# Mutating a minibinder against Mlr2375

The target is the Mlr2375 protein from the Rhizobium/Agrobacterium group.

Target sequence: MEQRAVDQLKTIARINRSYPDFQMSSSERLERWAEILELNPDRSLSTFRETEYQPDEIRAAMRGDGTAIAVAFGDPVLRAAGMRDDTYGEARRFFELSDRQIHKLVCFCHFGAHVSASTVAHQVRSIATRRSSGPLAYLASFFRR

Starting binder sequence: MISERIFEWLIRVARYLRRLYRRRELDPEEFVIFAAILYFFWKLYREPGIPEERREKIREVLA

The two are predicted to dock like this:
Amino acid sequence: MEQRAVDQLKTIARINRSYPDFQMSSSERLERWAEILELNPDRSLSTFRETEYQPDEIRAAMRGDGTAIAVAFGDPVLRAAGMRDDTYGEARRFFELSDRQIHKLVCFCHFGAHVSASTVAHQVRSIATRRSSGPLAYLASFFRR
Amino acid sequence: MISERIFEWLIRVARYLRRLYRRRELDPEEFVIFAAILYFFWKLYREPGIPEERREKIREVLA
């Protein structure tokens, strides 16, 4: 029954040549990440070890299996919005995080080996709240109308 | 505002696609459809004034 409905949706999408345009701001991407983490707030997540000792290229390629980054990549909404994989570097690019911000979210030196999903979600929301990029970025956007 | 019948139909489709997604059985076109339905529900979930019964079902589907 449901596969028939899916096949009908495929036909409609093909006829209309219309798929939704996933334009999520970085703040919306962070809010979605926090929401997914909070679905299982007591879940124990792994952390990245020794990120600060790796060359930039190696650090960016580090895979995030079991981490909060893997939770984000498991979300079809975030993947449709353009999240390409579950690496440290991709999370930094996709969520527009500074080195300091991503380090505080996922690395061993802040949490030890494990961290609760709710703890990461709180920090993700803190970044999202401040994502107005500071007062200067806000004022600049206002004047650039 | 979508009809209750269409809303319930989309909820059932989303649950079905979520099962296939978790089994890694979605083809690329089905993945786009699934993501589009979830994005639609996520935007709807954020609207003020949505009936709480619909909000709860959307929250479950977005889980």
């Amino acid at each position: 029954m449901e596969q028939r409905a899916v096949d009908q949706l495929k036909t409609i999408a093909r006829i209309n040549r219309s798929y939704p345009d996933f334009q999520m701001s970085s703040s919306e991407r962070l809010e979605r990440w926090a929401e997914i983490l909070e679905l299982n707030p007591d879940r124990s997540l792994s952390t990245f070890r020794e990120t600060e000792y790796q060359p930039d290229e190696i650090r960016a390629a580090m895979r995030g299996d079991g981490t909060a980054i893997a939770v984000a990549f498991g979300d079809p909404v975030l993947r449709a919005a353009g999240m390409r994989d579950d690496t440290y570097g991709e999370a930094r690019r996709f969520f527009e995080l500074s080195d300091r911000q991503i380090h505080k979210l996922v690395c061993f030196c802040h949490f030890g080996a494990h961290v609760s999903a709710s703890t990461v979600a709180h920090q993700v929301r803190s970044i999202a709240t401040r994502r107005s990029s500071g007062p200067l970025a806000y004022l600049a956007s206002f004047f650039r109308r | 505002m979508i009809s209750e019948r269409i809303f319930e139909w989309l909820i059932r489709v989303a649950r079905y696609l979520r099962r296939l997604y978790r089994r890694r059985e979605l083809d690329p076109e089905e993945f786009v459809i699934f993501a589009a339905i979830l994005y639609f529900f996520w935007k709807l979930y954020r609207e003020p004034g949505i009936p709480e019964e619909r909000r709860e079902k959307i929250r479950e589907v977005l889980a």

All structures and binding effects described here come from computation, not from measurement.

## 1. W9S, E29D and L62E

These mutations replace the binder's Trp9 in helix 1, Glu29 in helix 2 and Leu62 in helix 3. The starting design, our first parent, cannot be placed reliably on the target, so their contacts are unknown. The predicted binding verdict is unfavorable. The variant's placement is also uncertain, leaving no contacts to explain the result, and the parent stays.

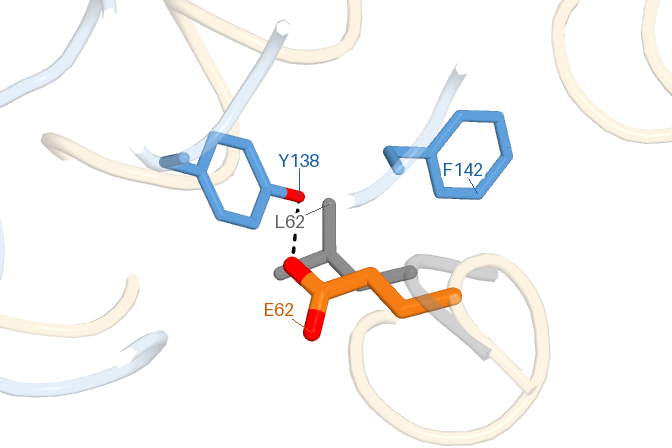
L62E near target Tyr138 and Phe142, with the parent laid onto the variant's pose, the old side chain gray, the new one orange and target residues blue. Here and below, any dashes link polar atoms that lie close in one sampled model; a bond that most other predictions lack is treated as absent in the text.

## 2. V13I

Binder Val13, in helix 1 and without known contacts, grows by one carbon. The change is predicted to enhance affinity. The binder now takes a defined position, with Ile13 against target Ala5, perhaps because the longer side chain better reaches that small nonpolar residue. This variant becomes the parent.

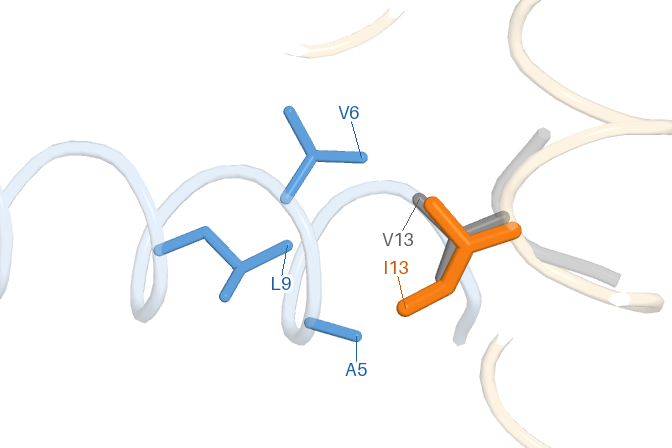
V13I with target Ala5, Val6 and Leu9.

## 3. L62E

Binder Leu62, which only grazes target Arg32 and Leu39, becomes glutamate. Predicted engagement with the target fades sharply, and no dependable binding mode remains. Glutamate could in principle pair with the arginine, but in this parent that apparently does not repay the loss of a nonpolar side chain. Leu62 stays.

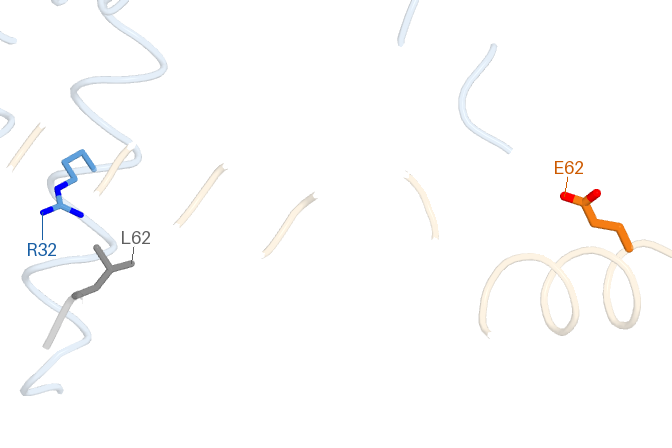
L62E laid onto the parent's pose, beside target Arg32.

## 4. A36F and L62V

Binder Ala36, in helix 2, rests against target Pro20 and becomes a bulky phenylalanine, while Leu62, near target Arg32 and Leu39, shortens to valine. The computed verdict is strongly unfavorable, and the pair is dropped. The complex is no longer well defined. The ring may crowd target Pro20, or valine may fall short of its partners.

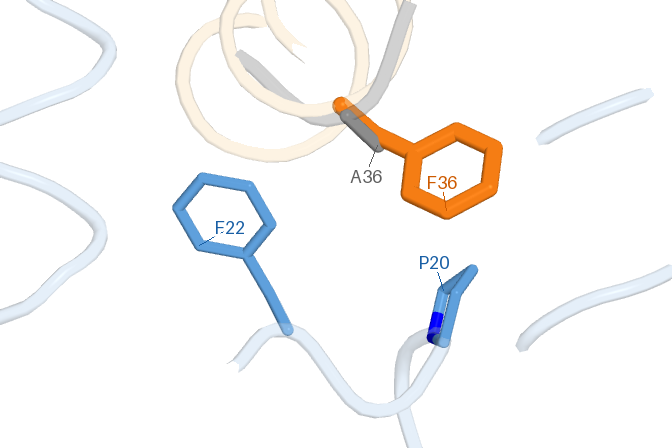
A36F with target Pro20 and Phe22.

## 5. L38W and W42Y

Both mutations lie in binder helix 2, where Leu38 contacts target Pro76 and Trp42 lies across target Met24, Glu28, Arg32 and Glu35. Together they greatly reduce predicted affinity, so the parent stands. The variant finds no settled position. Tyrosine may cover too little of the tryptophan's broad footprint, or position 38 may lack room for a large ring.

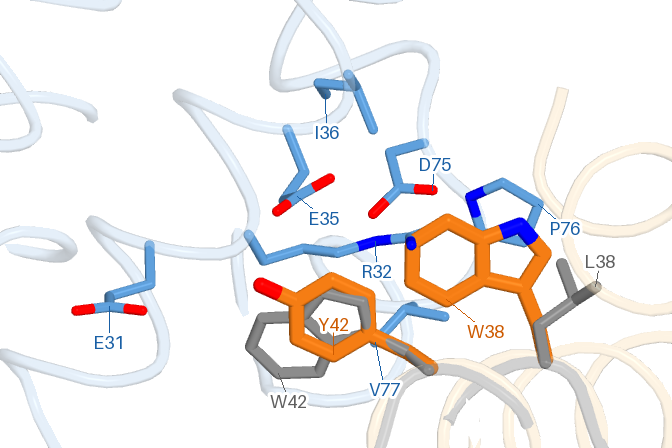
W42Y and L38W laid onto the parent's pose, with target Glu31, Arg32, Glu35, Pro76 and Val77.

## 6. A36T and L62F

Binder Ala36, against target Pro20, now becomes threonine, and Leu62, brushing target Arg32 and Leu39, becomes phenylalanine. Engagement is expected to intensify, and both mutations carry forward. Thr36 keeps the proline contact, while Phe62 meets both its target neighbors more fully. That closer packing is a plausible reason, although neither mutation is tested alone.

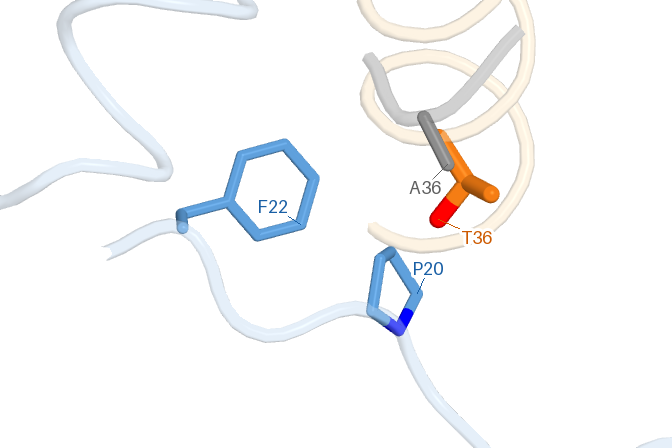
A36T with target Pro20 and Phe22.

## 7. Y16E, T36A and Y39R

Binder Tyr16, in helix 1, lies against target Glu2, Gln3 and Val6 and hydrogen-bonds to Gln3. In helix 2, Thr36 meets target Pro20, and Tyr39 meets target Phe22 and Met24. For the three mutations together, the predicted verdict is very unfavorable, and none is kept. The binder cannot be positioned with confidence. Alanine at 36 was tolerated earlier, so suspicion falls on swapping aromatic rings for charges at partly nonpolar patches.

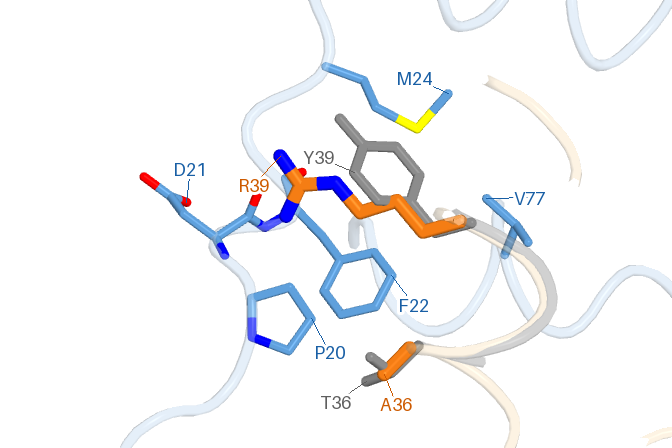
Y39R and T36A laid onto the parent's pose, with target Pro20, Phe22, Met24 and Val77.

## 8. F62E

Glutamate replaces binder Phe62, which sits against target Arg32 and Leu39. Modelled affinity falls steeply, and Phe62 stays. The variant has no trustworthy placement. As in variant 3, glutamate introduced alone seems unable to stand in for a nonpolar residue here.

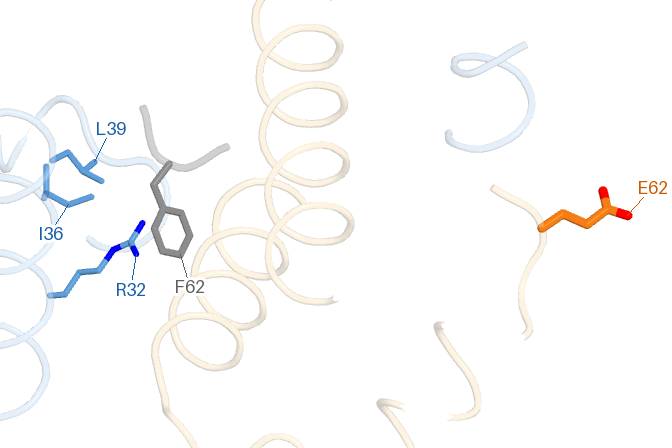
F62E laid onto the parent's pose, with target Arg32, Ile36 and Leu39.

## 9. L20K

Binder Leu20, in helix 1, just reaches target Gln3 and is changed to lysine. Predicted engagement strengthens, making this the new parent. Lys20 hydrogen-bonds to that glutamine, and in helix 3, binder Arg59 gains a hydrogen bond to the backbone of target Glu38. A flexible hydrogen-bond donor probably suits the glutamine's amide better than leucine does.

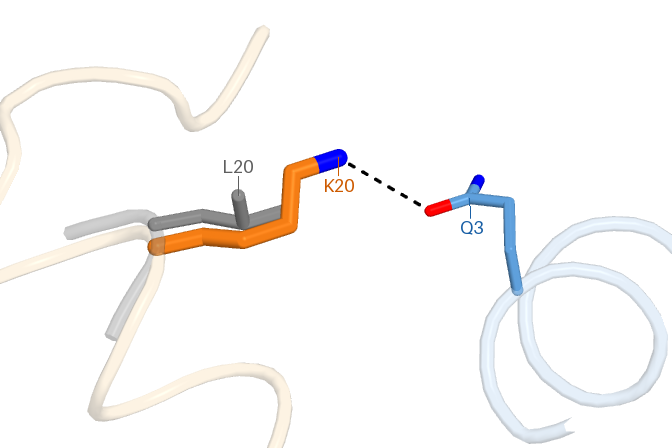
L20K with target Gln3.

## 10. E29K, E30K and R46E

Three charges in binder helix 2 are reversed. Glu29 touches target Lys10 and forms a salt bridge with target Arg14. Glu30 pairs with target Lys10, hydrogen-bonds to target Gln3 and touches target Val6. Arg46 pairs with target Glu28 and Glu31.

The computed verdict is heavily unfavorable, and the parent is retained. No clear binding mode survives. Each reversal would put like charges face to face, so repulsion is the likely cause, though the individual shares are unknown.

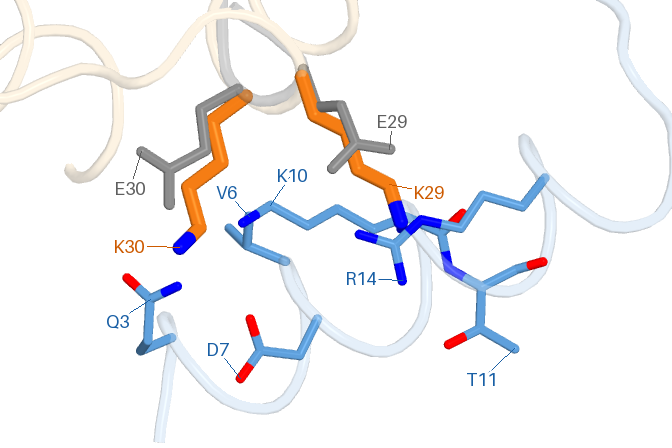
E29K and E30K laid onto the parent's pose, with target Gln3, Val6, Lys10 and Arg14.

## 11. L38S, R46K and F62E

In the parent, Leu38 contacts target Pro76 and Val77, Arg46 pairs with target Glu28 and Glu31, and Phe62 leans on target Arg32 and Leu39. The combined change is predicted to enhance affinity, and all three mutations carry forward.

Ser38 only skims target Arg32, Pro76 and Val77, and Lys46 keeps just the bridge to target Glu31. Glu62 now forms a salt bridge with target Arg32 while still touching target Leu39. Elsewhere, binder Tyr21 gains contact with target Gly74, and binder Arg59 loses its hydrogen bond.

Notice that glutamate at 62 was very costly on its own. Perhaps the smaller residue at 38 lets the salt bridge form, but Lys46 or the inherited Lys20 could also matter.

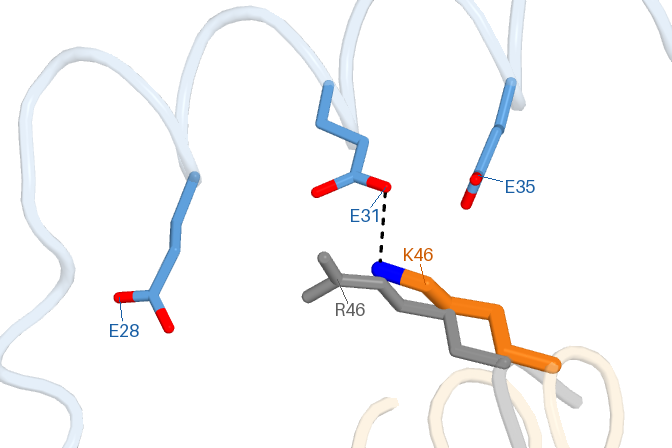
R46K with target Glu28, Glu31 and Glu35.

## 12. F34N

Binder Phe34, in helix 2, lies against target Pro76 and becomes asparagine. Engagement is expected to fade markedly, so Phe34 stays. The binder's position becomes uncertain. Aromatic rings pack well against proline, and a small polar amide probably cannot supply that surface.

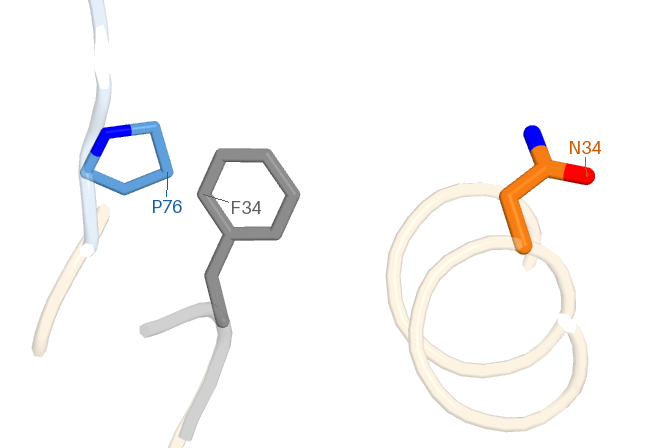
F34N laid onto the parent's pose, beside target Pro76.

## 13. L17S, K20M and Y39H

In binder helix 1, Leu17 contacts target Val6 and Lys20 hydrogen-bonds to target Gln3. In helix 2, Tyr39 now contacts target Phe22 and Val77. The predicted verdict on these mutations is unfavorable, and the parent stands. Ser17 scarcely reaches the valine and Met20 has no lasting target contact, whereas His39 keeps both partners. This points toward the helix 1 losses without clearing the histidine.

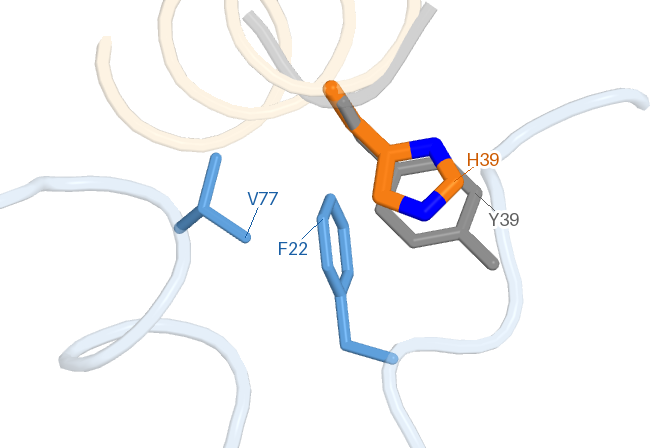
Y39H with target Phe22 and Val77.

## 14. I37L and F41L

Binder Ile37 and Phe41, helix 2 residues with no consistent target contact, both become leucine. The change raises computed affinity, and the variant becomes the parent. Neither leucine holds a target contact, and binder Ile13 loses touch with target Ala5, so the contacts do not explain the gain. Altered packing within the binder is one possibility.

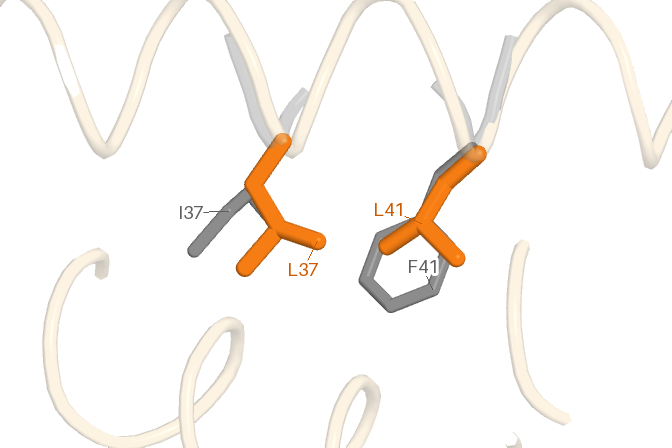
I37L and F41L, with no target residue near enough to draw.

## 15. Y21L

Leucine replaces binder Tyr21 in helix 1. The tyrosine rests on target Gly74 and Pro76 and hydrogen-bonds to the Gly74 backbone and to target Arg79. Predicted engagement weakens greatly, and Tyr21 is kept. Leu21 makes no persistent target contact, presumably because it lacks both the ring's reach and the hydroxyl.

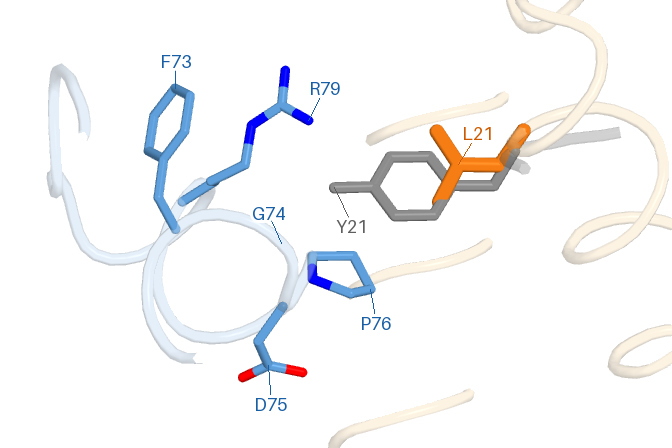
Y21L with target Gly74, Pro76 and Arg79.

## 16. Y21F and E29Q

Binder Tyr21, hydrogen-bonded to target Gly74 and Arg79, loses only its hydroxyl. Binder Glu29, which touches target Lys10 and pairs with target Arg14, loses its charge. The modelled verdict is unfavorable, and neither mutation is kept.

Phe21 touches target Gly74 and Arg79 without hydrogen bonds. Gln29 stays against target Lys10 and hydrogen-bonds to its backbone and to target Arg14, but the salt bridge is gone. Either loss could be responsible. The milder setback than with Y21L suggests that the ring itself is useful.

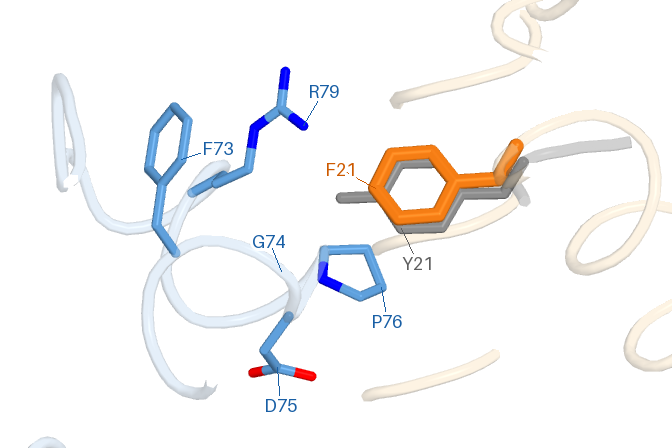
Y21F with target Gly74, Pro76 and Arg79.

## What this target wants from a binder

The best design is variant 14, which has a confidently modelled interface and is predicted to bind far better than the start. It carries V13I, L20K, A36T, I37L, L38S, F41L, R46K and L62E.

Final binder sequence: MISERIFEWLIRIARYLRRKYRRRELDPEEFVIFATLSYFLWKLYKEPGIPEERREKIREVEA

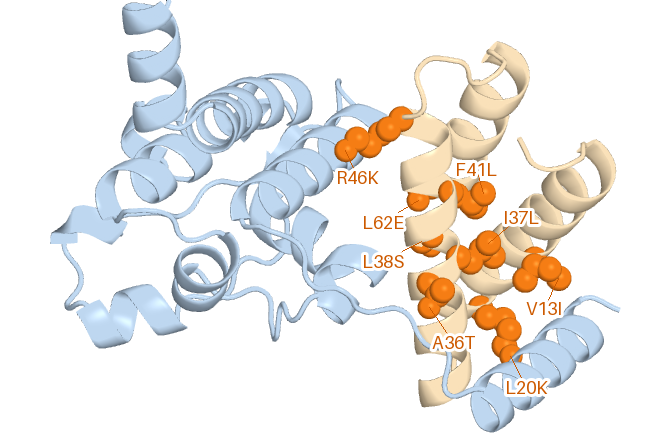
The whole final complex, with the target pale blue, the binder pale orange and side chains that differ from the start as orange spheres.

The predictions favor aromatic side chains along binder helices 1 and 2. Single mutations make the clearest case for Phe34, on target Pro76, and Tyr21, which hydrogen-bonds to target Gly74 and Arg79. Grouped mutations also support Tyr16 and Leu17 near target Val6, Tyr39 on target Phe22 and Met24, and Trp42 across target Met24, Arg32 and Glu35.

Around this packing, they favor complementary polar groups: acids at binder positions 29 and 30 facing target Arg14 and Lys10, a base at 46 facing target Glu31, and a hydrogen-bond donor at 20 for target Gln3. Isoleucine is preferred over valine at binder position 13, and leucines at 37 and 41 help as a pair without steadily touching the target.

The predictions argue against reversing those charges, replacing the aromatics with small or charged residues and, more tentatively, putting large rings at binder positions 36 or 38. Glutamate at 62 is favored only in the company of Ser38 and Lys46, so judge that position together with the rest of the sequence.